# A helical minibinder against a Thermotogota cupin

The starting design is a 70-residue minibinder whose three helices rest against strands and loops of its target, a cupin from Thermotogota.

Target sequence: MKAKIFKNIFENMAGQDITVHGGTYIKIAEIENLEGEPEIHESYTDVYIVIGGKGILYIGEKLKSLVEISRGELRGKEIEDAERFELSKDSIVVIPHGTAHKLDVKGKMKLIVLKVKS

Starting design: QKYEKISKPELDAALDLASRLYTEDPKLYRRILKEAKKDVDLSDPNEARIFFARFYRIAKRLLKEEKKKQ

The predicted pose of the binder on its target:
């Protein structure tokens, strides 16, 4: 594998994935007015790197009305006993695989998501 | 068109129904899942709502058809 360099990523790469290795990849997300859905990723640890804007992250262990929509991808109605965290520029979040999470954004947010194959 | 908005109460009902089918009738769940996933990028949060709206419609239709056969 050779080094890859991506520049001006929110202008050029938004909505696109960057392959890293072994199923690990990076998402370049420009988010506007998101009412997120509760999710669990069984095979991925999510790392959020907030480049700009603000969001509210909810974290928990269990989802009400849990379903599997593809292998290792779980959704639900509500995160039980969720903790609430405010995110802003220069925030880094590590969401271990198997952790219920939901992101809400009012306005715009620039987010890098590293999805680490676990 | 391709994308439908779903209200919060409808989304909640869709998830309750999906969870019940996932648990109690996995064959039916998988059949509905396969159809609801067509042309949907589930990694996009906006498209996840489209998926659940489709799932809900298909499930209600099939369950109504099953009820008529009884």
């Amino acid at each position: 594998m050779k080094a890859k360099i991506f520049k001006n990523i929110f202008e050029n790469m938004a909505g696109q994935d960057i392959t890293v290795h072994g199923g690990t990849y990076i998402k370049i997300a420009e988010i506007e007015n998101l009412e997120g859905e509760p999710e669990i990723h069984e095979s991925y640890t999510d790392v959020y790197i907030v480049i700009g804007g603000k969001g509210i992250l909810y974290i928990g262990e269990k989802l009400k009305s849990l379903v599997e929509i593809s292998r290792g991808e779980l959704r639900g109605k509500e995160i039980e006993d969720a903790e609430r965290f405010e995110l802003s520029k220069d925030s880094i979040v590590v969401i271990p695989h198997g952790t219920a999470h939901k992101l809400d954004v009012k306005g715009k947010m620039k987010l890098i998501v590293l999805k680490v194959k676990s | 068109q391709k994308y439908e908005k779903i209200s919060k109460p409808e989304l909640d009902a869709a998830l309750d129904l999906a969870s019940r089918l996932y648990t109690e009738d996995p064959k039916l769940y998988r059949r509905i899942l396969k159809e609801a996933k067509k042309d949907v990028d589930l990694s996009d949060p906006n498209e996840a709502r489209i998926f659940f709206a489709r799932f809900y419609r298909i499930a209600k239709r099939l369950l109504k058809e099953e009820k008529k056969k009884q």

Binder helix 1 follows the target's loops: Asp12, Leu15 and Asp16 gather around target Lys77, while Ser19 and Tyr22 lie along target Ser65 to Glu68. From helix 2, Tyr29 and Lys37 hydrogen-bond to the backbone of a target strand. Binder Leu33, Leu42 and Phe51 surround that strand's Ile69. On helix 3, Phe52 meets target Val67 and Arg75, Pro45 touches target Leu34, and Arg49 pairs with target Glu35 and Glu37.

All structures and binding outcomes here are computed, not measured. Each round mutates the best binder so far, the incumbent, and is compared with it.

## Helix 1 and the target's loops

Round 1 makes D12N+L15I+D16E, and the predicted consequence for binding is little difference. Binder Asn12 and Ile15 keep their predecessors' contacts. The longer Glu16 loses the hydrogen bond to target Ser65 and the salt bridge to target Lys77, and binder Lys37 loses its backbone bond. The contacts do not explain why this costs so little. The incumbent stays.

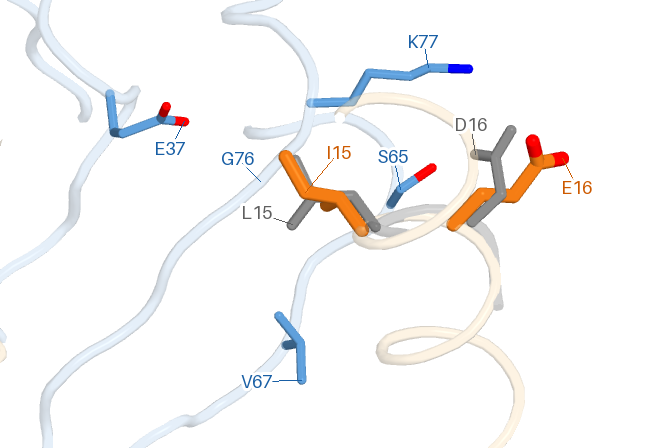
L15I and D16E near target Ser65, Gly76 and Lys77, with old side chains gray, new ones orange and target residues blue. Each close-up shows one of several predicted models, with close polar atoms joined by dashes; some don't hold up in repeat predictions, and the text doesn't count them.

In round 2, predicted binding after S19V is weaker. Valine touches target Ser65 and Val67 but has no hydroxyl to bond with the backbone of target Leu66. Binder Asp16 also loses its bond to target Ser65. New polar contacts elsewhere apparently fail to compensate, and Ser19 stays.

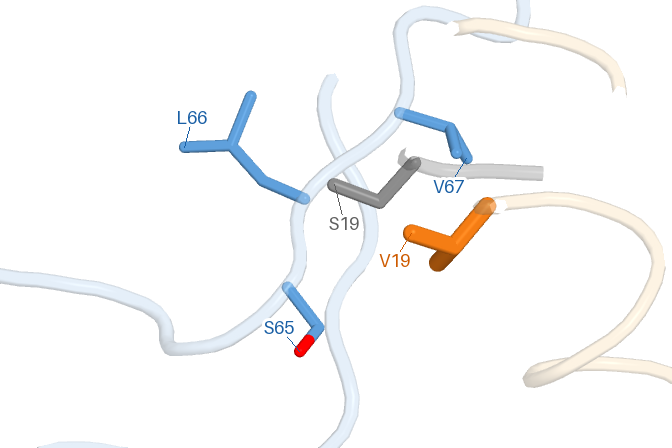
S19V beside target Ser65, Leu66 and Val67.

## The start of helix 3

In round 3's A48L variant, modelled recognition of the target is better. Alanine hardly reaches target Glu37, whereas leucine lies against both Glu37 and Arg75. Charged side chains have hydrocarbon stems, and covering these probably outweighs the loss of binder Lys37's backbone bond. A48L is carried forward.

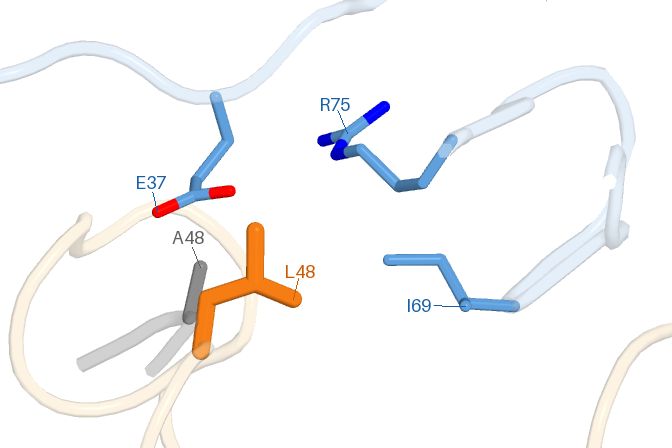
A48L among target Glu37, Ile69 and Arg75.

The computed verdict on N46Y in round 4 is essentially no change. Binder Asn46 has no lasting partner, while tyrosine reaches target Leu34 and bonds to the backbone of target Glu32. These contacts may only repay the cost of immobilizing an exposed side chain. The mutation is not kept.

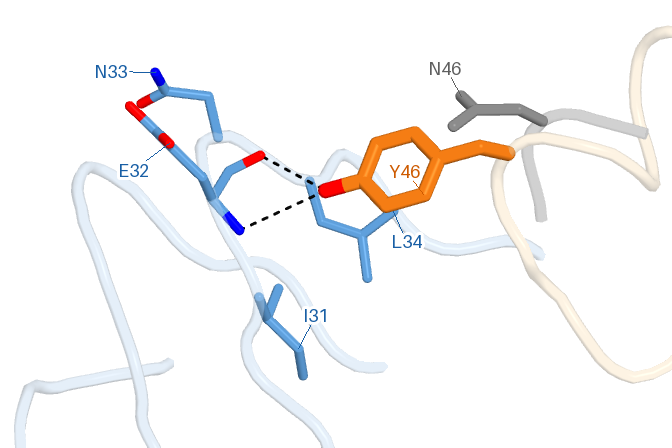
N46Y beside target Glu32, Asn33 and Leu34.

## Along the target strand from Val67 to Ser70

Round 5 brings Y22R+L33Y, and predicted binding is greatly diminished. Binder Tyr22 covers target Leu66, Val67 and Glu68, a surface that arginine only grazes. Tyr33 trades leucine's packing on target Ile69 for a backbone hydrogen bond, and helix 3's contacts rearrange, with binder Phe51 leaving Ile69. Either mutation could be responsible, and both are dropped.

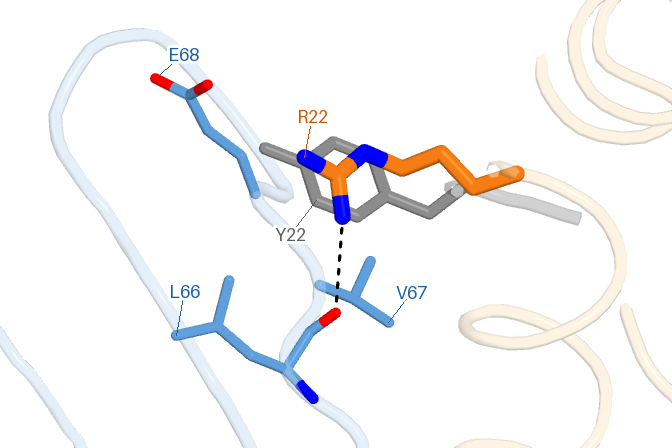
Y22R against target Leu66, Val67 and Glu68.

Set against the incumbent, round 6's Y29L is predicted to bind far worse. Binder Tyr29 both rests on target Val67 and bonds to the backbone of target Glu68. Leucine is shorter and has no hydroxyl, which plausibly explains why the variant cannot be placed reliably on the target. Tyr29 stays.

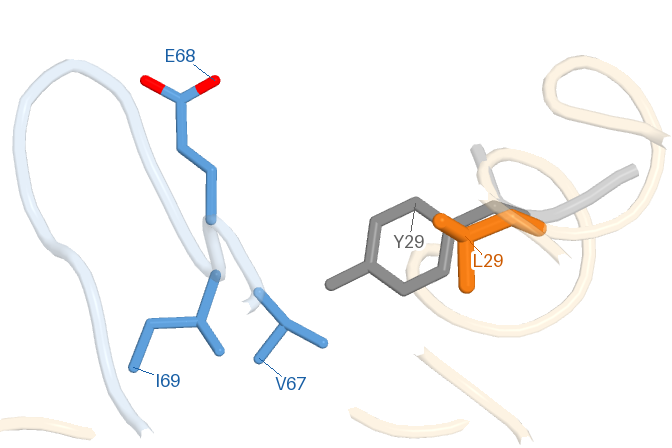
Y29L laid onto the earlier design's pose, near target Val67, Glu68 and Ile69.

Round 7 makes L33F, and the predicted consequence is a loss of binding. Phenylalanine still touches target Ile69, and binder Tyr22 gains a bond to target Glu68. However, binder Phe51 and Pro45 come away from target Ile69 and Leu34, as in round 5. A ring at position 33 may therefore disturb the seating of helix 3. The incumbent stands.

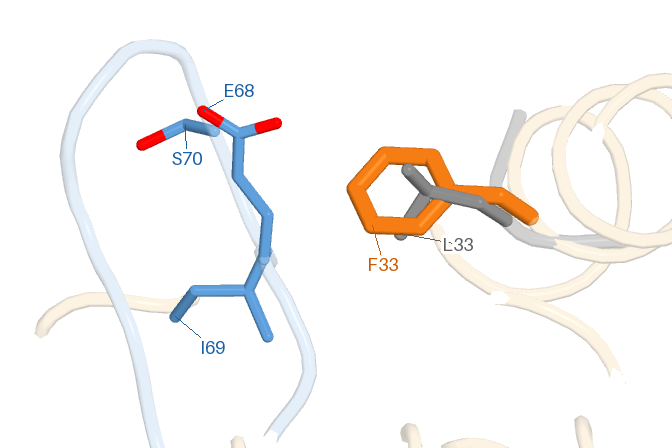
L33F beside target Glu68, Ile69 and Ser70.

In round 8, binding after L15I+Y22W is predicted to be stronger. The partners are unchanged: target Gly76 and Lys77 for Ile15, and target Leu66 to Glu68 for Trp22. Tryptophan's broader ring may cover that stretch more fully, but neither mutation is tested alone. Both join the incumbent.

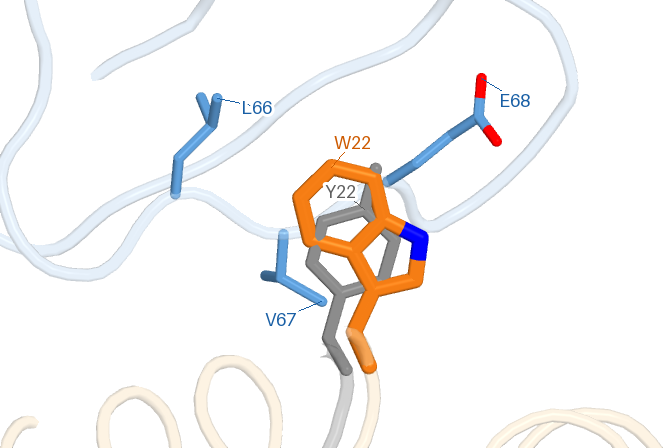
Y22W against target Leu66, Val67 and Glu68.

## Around target Ser65, Ile69 and Lys77

In round 9's D16E+S19A variant, modelled recognition is poorer. Binder Glu16 keeps the salt bridge to target Lys77 but not the bond to target Ser65. Ala19 still touches Ser65 but, like valine, cannot offer a side-chain hydrogen bond to target Leu66. Losing these bonds probably loosens helix 1, and the pair is discarded.

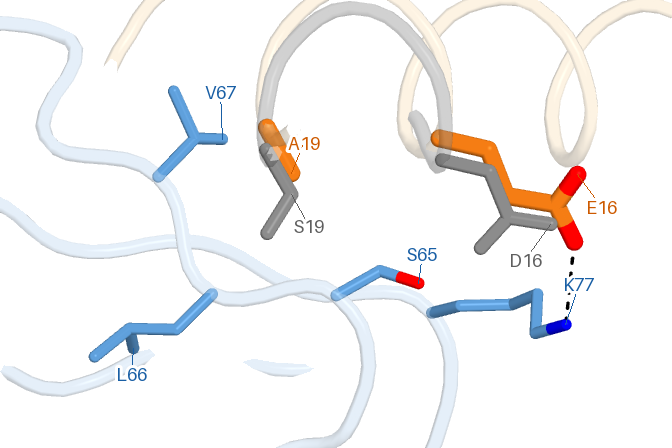
D16E and S19A near target Ser65, Leu66 and Lys77.

The computed verdict on D12N+L33R+I58L in round 10 is a gain in binding. Binder Asn12 stays against target Lys77, and position 58 makes no lasting target contact before or after. Arg33 preserves the packing on target Ile69 and adds a bond to the backbone of target Glu68. Its flexible stem and polar tip offer a plausible explanation, though its share is not isolated. All three mutations are carried forward.

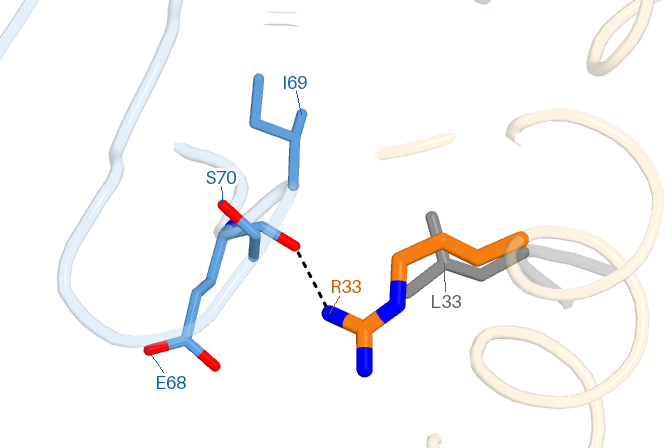
L33R beside target Glu68, Ile69 and Ser70.

Round 11 brings L42N+F52Y, and predicted binding is diminished. Polar Asn42 gives up leucine's contact with target Ile69, and Tyr52 only brushes target Val67 and Arg75, where phenylalanine sits firmly. Among other shifts, a salt bridge that the incumbent now has between binder Lys8 and target Glu37 disappears. Poorer nonpolar packing is a likely cause, and neither mutation is kept.

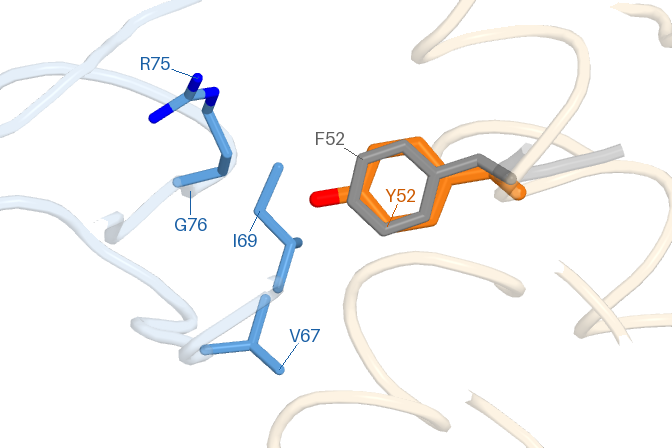
F52Y among target Val67, Ile69 and Arg75.

In round 12, predicted binding after D16E alone is about the same, so the incumbent stays. Glutamate retains the salt bridge to target Lys77 while losing the packing there and the bond to target Ser65. This tolerance suggests that S19A is the costly part of round 9, although the background has since changed.

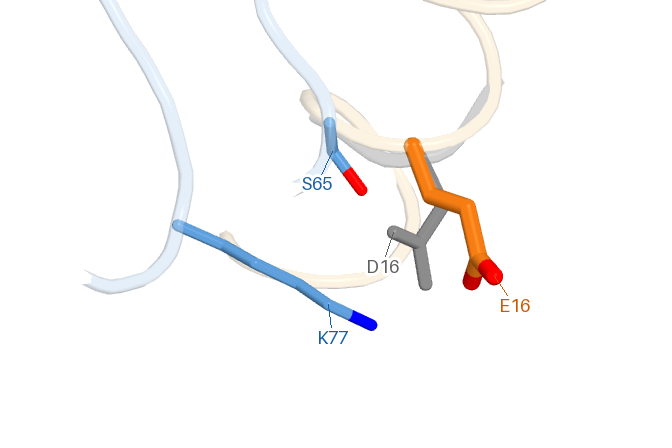
D16E beside target Ser65 and Lys77.

## Between target Val67 and the acidic loop

Against the incumbent, round 13's A18M+F51Y is predicted to bind far worse. Met18 presses on target Val67, which alanine scarcely touches, while binder Phe52 loses that residue and Lys8 loses its salt bridge. Tyr51 still meets target Ile69. Methionine may crowd out Phe52, or the new hydroxyl may suit its surroundings poorly. Both mutations are dropped.

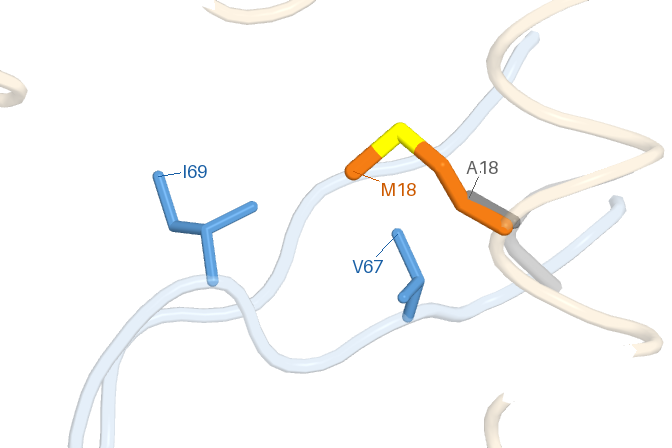
A18M near target Val67 and Ile69.

Round 14 makes L11I+K37H+R49S, and the predicted consequence is a loss of binding. Binder positions 11 and 37 make at most glancing contacts, before or after. The clearest change is that short, neutral Ser49 cannot replace arginine's salt bridges to target Glu35 and Glu37. That is the likeliest cause, though unproven. The incumbent stands.

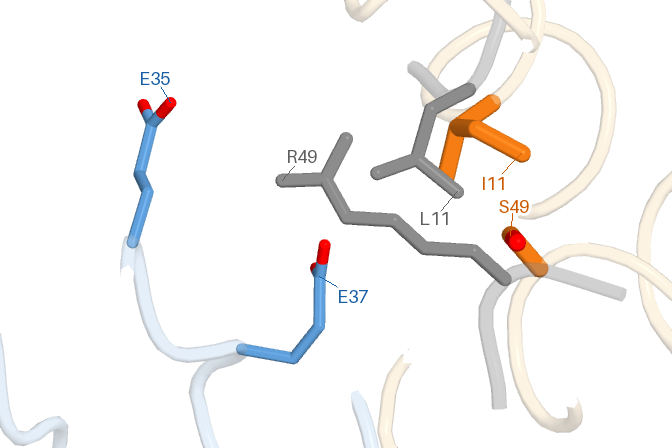
R49S and L11I near target Glu35 and Glu37.

In round 15, binding after S19N+Y29L is predicted to be far weaker, and the pair is discarded. No dependable arrangement of the complex emerges. Both original side chains bond to the target backbone, at Leu66 and Glu68. Because Y29L alone has a similar effect, this says little about asparagine at position 19.

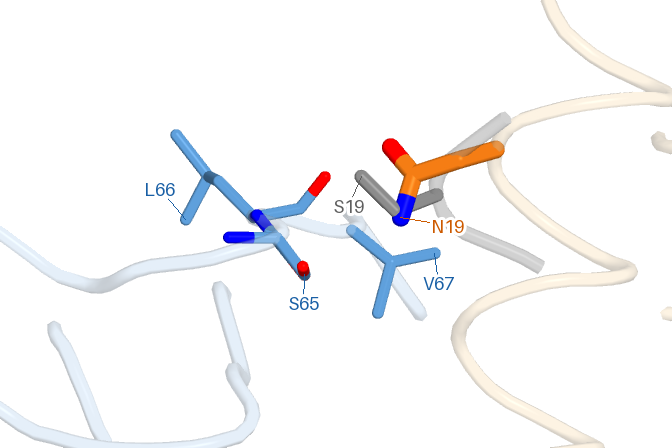
S19N beside target Ser65, Leu66 and Val67.

In round 16's I15V+A18V variant, modelled recognition is much poorer, and the binder's placement is uncertain. Val15 shortens a side chain that rests on target Gly76 and Lys77, while Val18 adds bulk beside target Val67. Lost packing or crowding could be responsible, and neither mutation is kept.

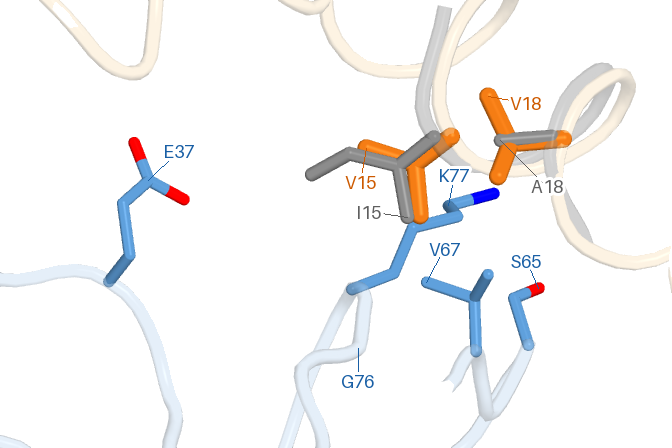
I15V and A18V near target Val67, Gly76 and Lys77.

The computed verdict on K8F+A18K+F51Y in round 17 is a large loss of binding, again without a trustworthy placement. Phe8 cannot form lysine's salt bridge to target Glu37, Lys18 would put a charge beside target Val67, and Tyr51 would add a hydroxyl near target Ile69. These effects cannot be separated, and the incumbent stays.

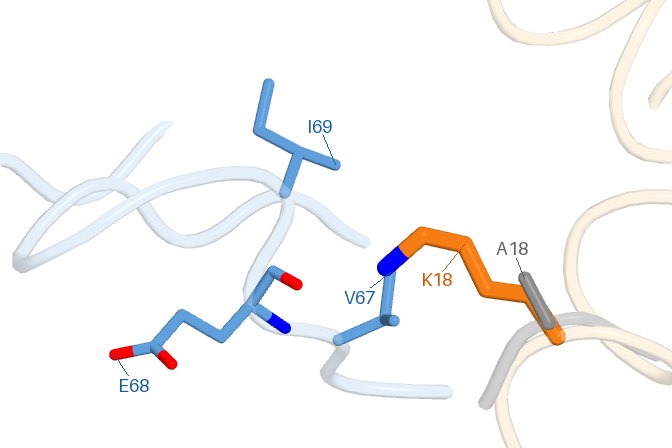
A18K laid onto the earlier design's pose, near target Val67, Glu68 and Ile69.

## The interface as a whole

The best design is the incumbent from round 10. It carries D12N+L15I+Y22W+L33R+A48L+I58L and is predicted to bind far better than the start, with a confidently modelled interface.

Final design: QKYEKISKPELNAAIDLASRLWTEDPKLYRRIRKEAKKDVDLSDPNELRIFFARFYRLAKRLLKEEKKKQ

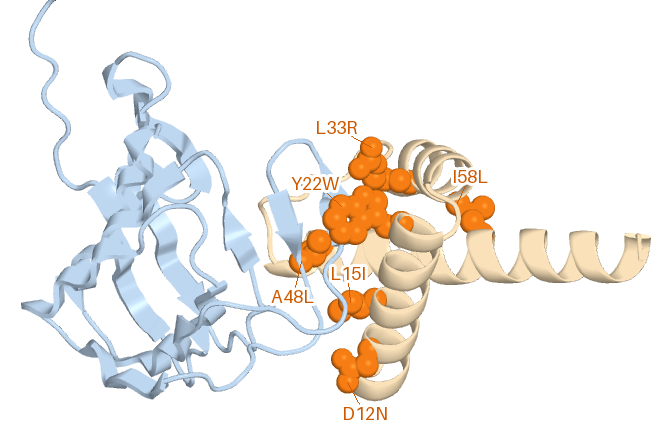
The whole final complex, with the target pale blue, the binder pale orange and side chains that differ from the start as orange spheres.

The predictions favor a binder that covers target Val67 and Ile69 with nonpolar surface while hydrogen-bonding to the nearby backbone. On the binder, that means tyrosine at 29, serine at 19, a broad aromatic ring at 22, leucine at 42 and phenylalanines at 51 and 52. Position 33 accepts leucine, or arginine, which both packs and bonds. Around this center, they favor leucine at 48 against target Glu37 and Arg75, leucine or isoleucine at 15, and positive charges at 49 and perhaps 8 facing the target's acidic loop. Binder positions 12, 16 and 46 tolerate the substitutions tried.

The predictions argue most directly against replacing binder Tyr29, removing the hydroxyl at 19 or putting a ring at 33. On the less certain evidence of combined mutations, they also favor keeping binder Ala18 small and avoiding polar groups at 42, 51 and 52.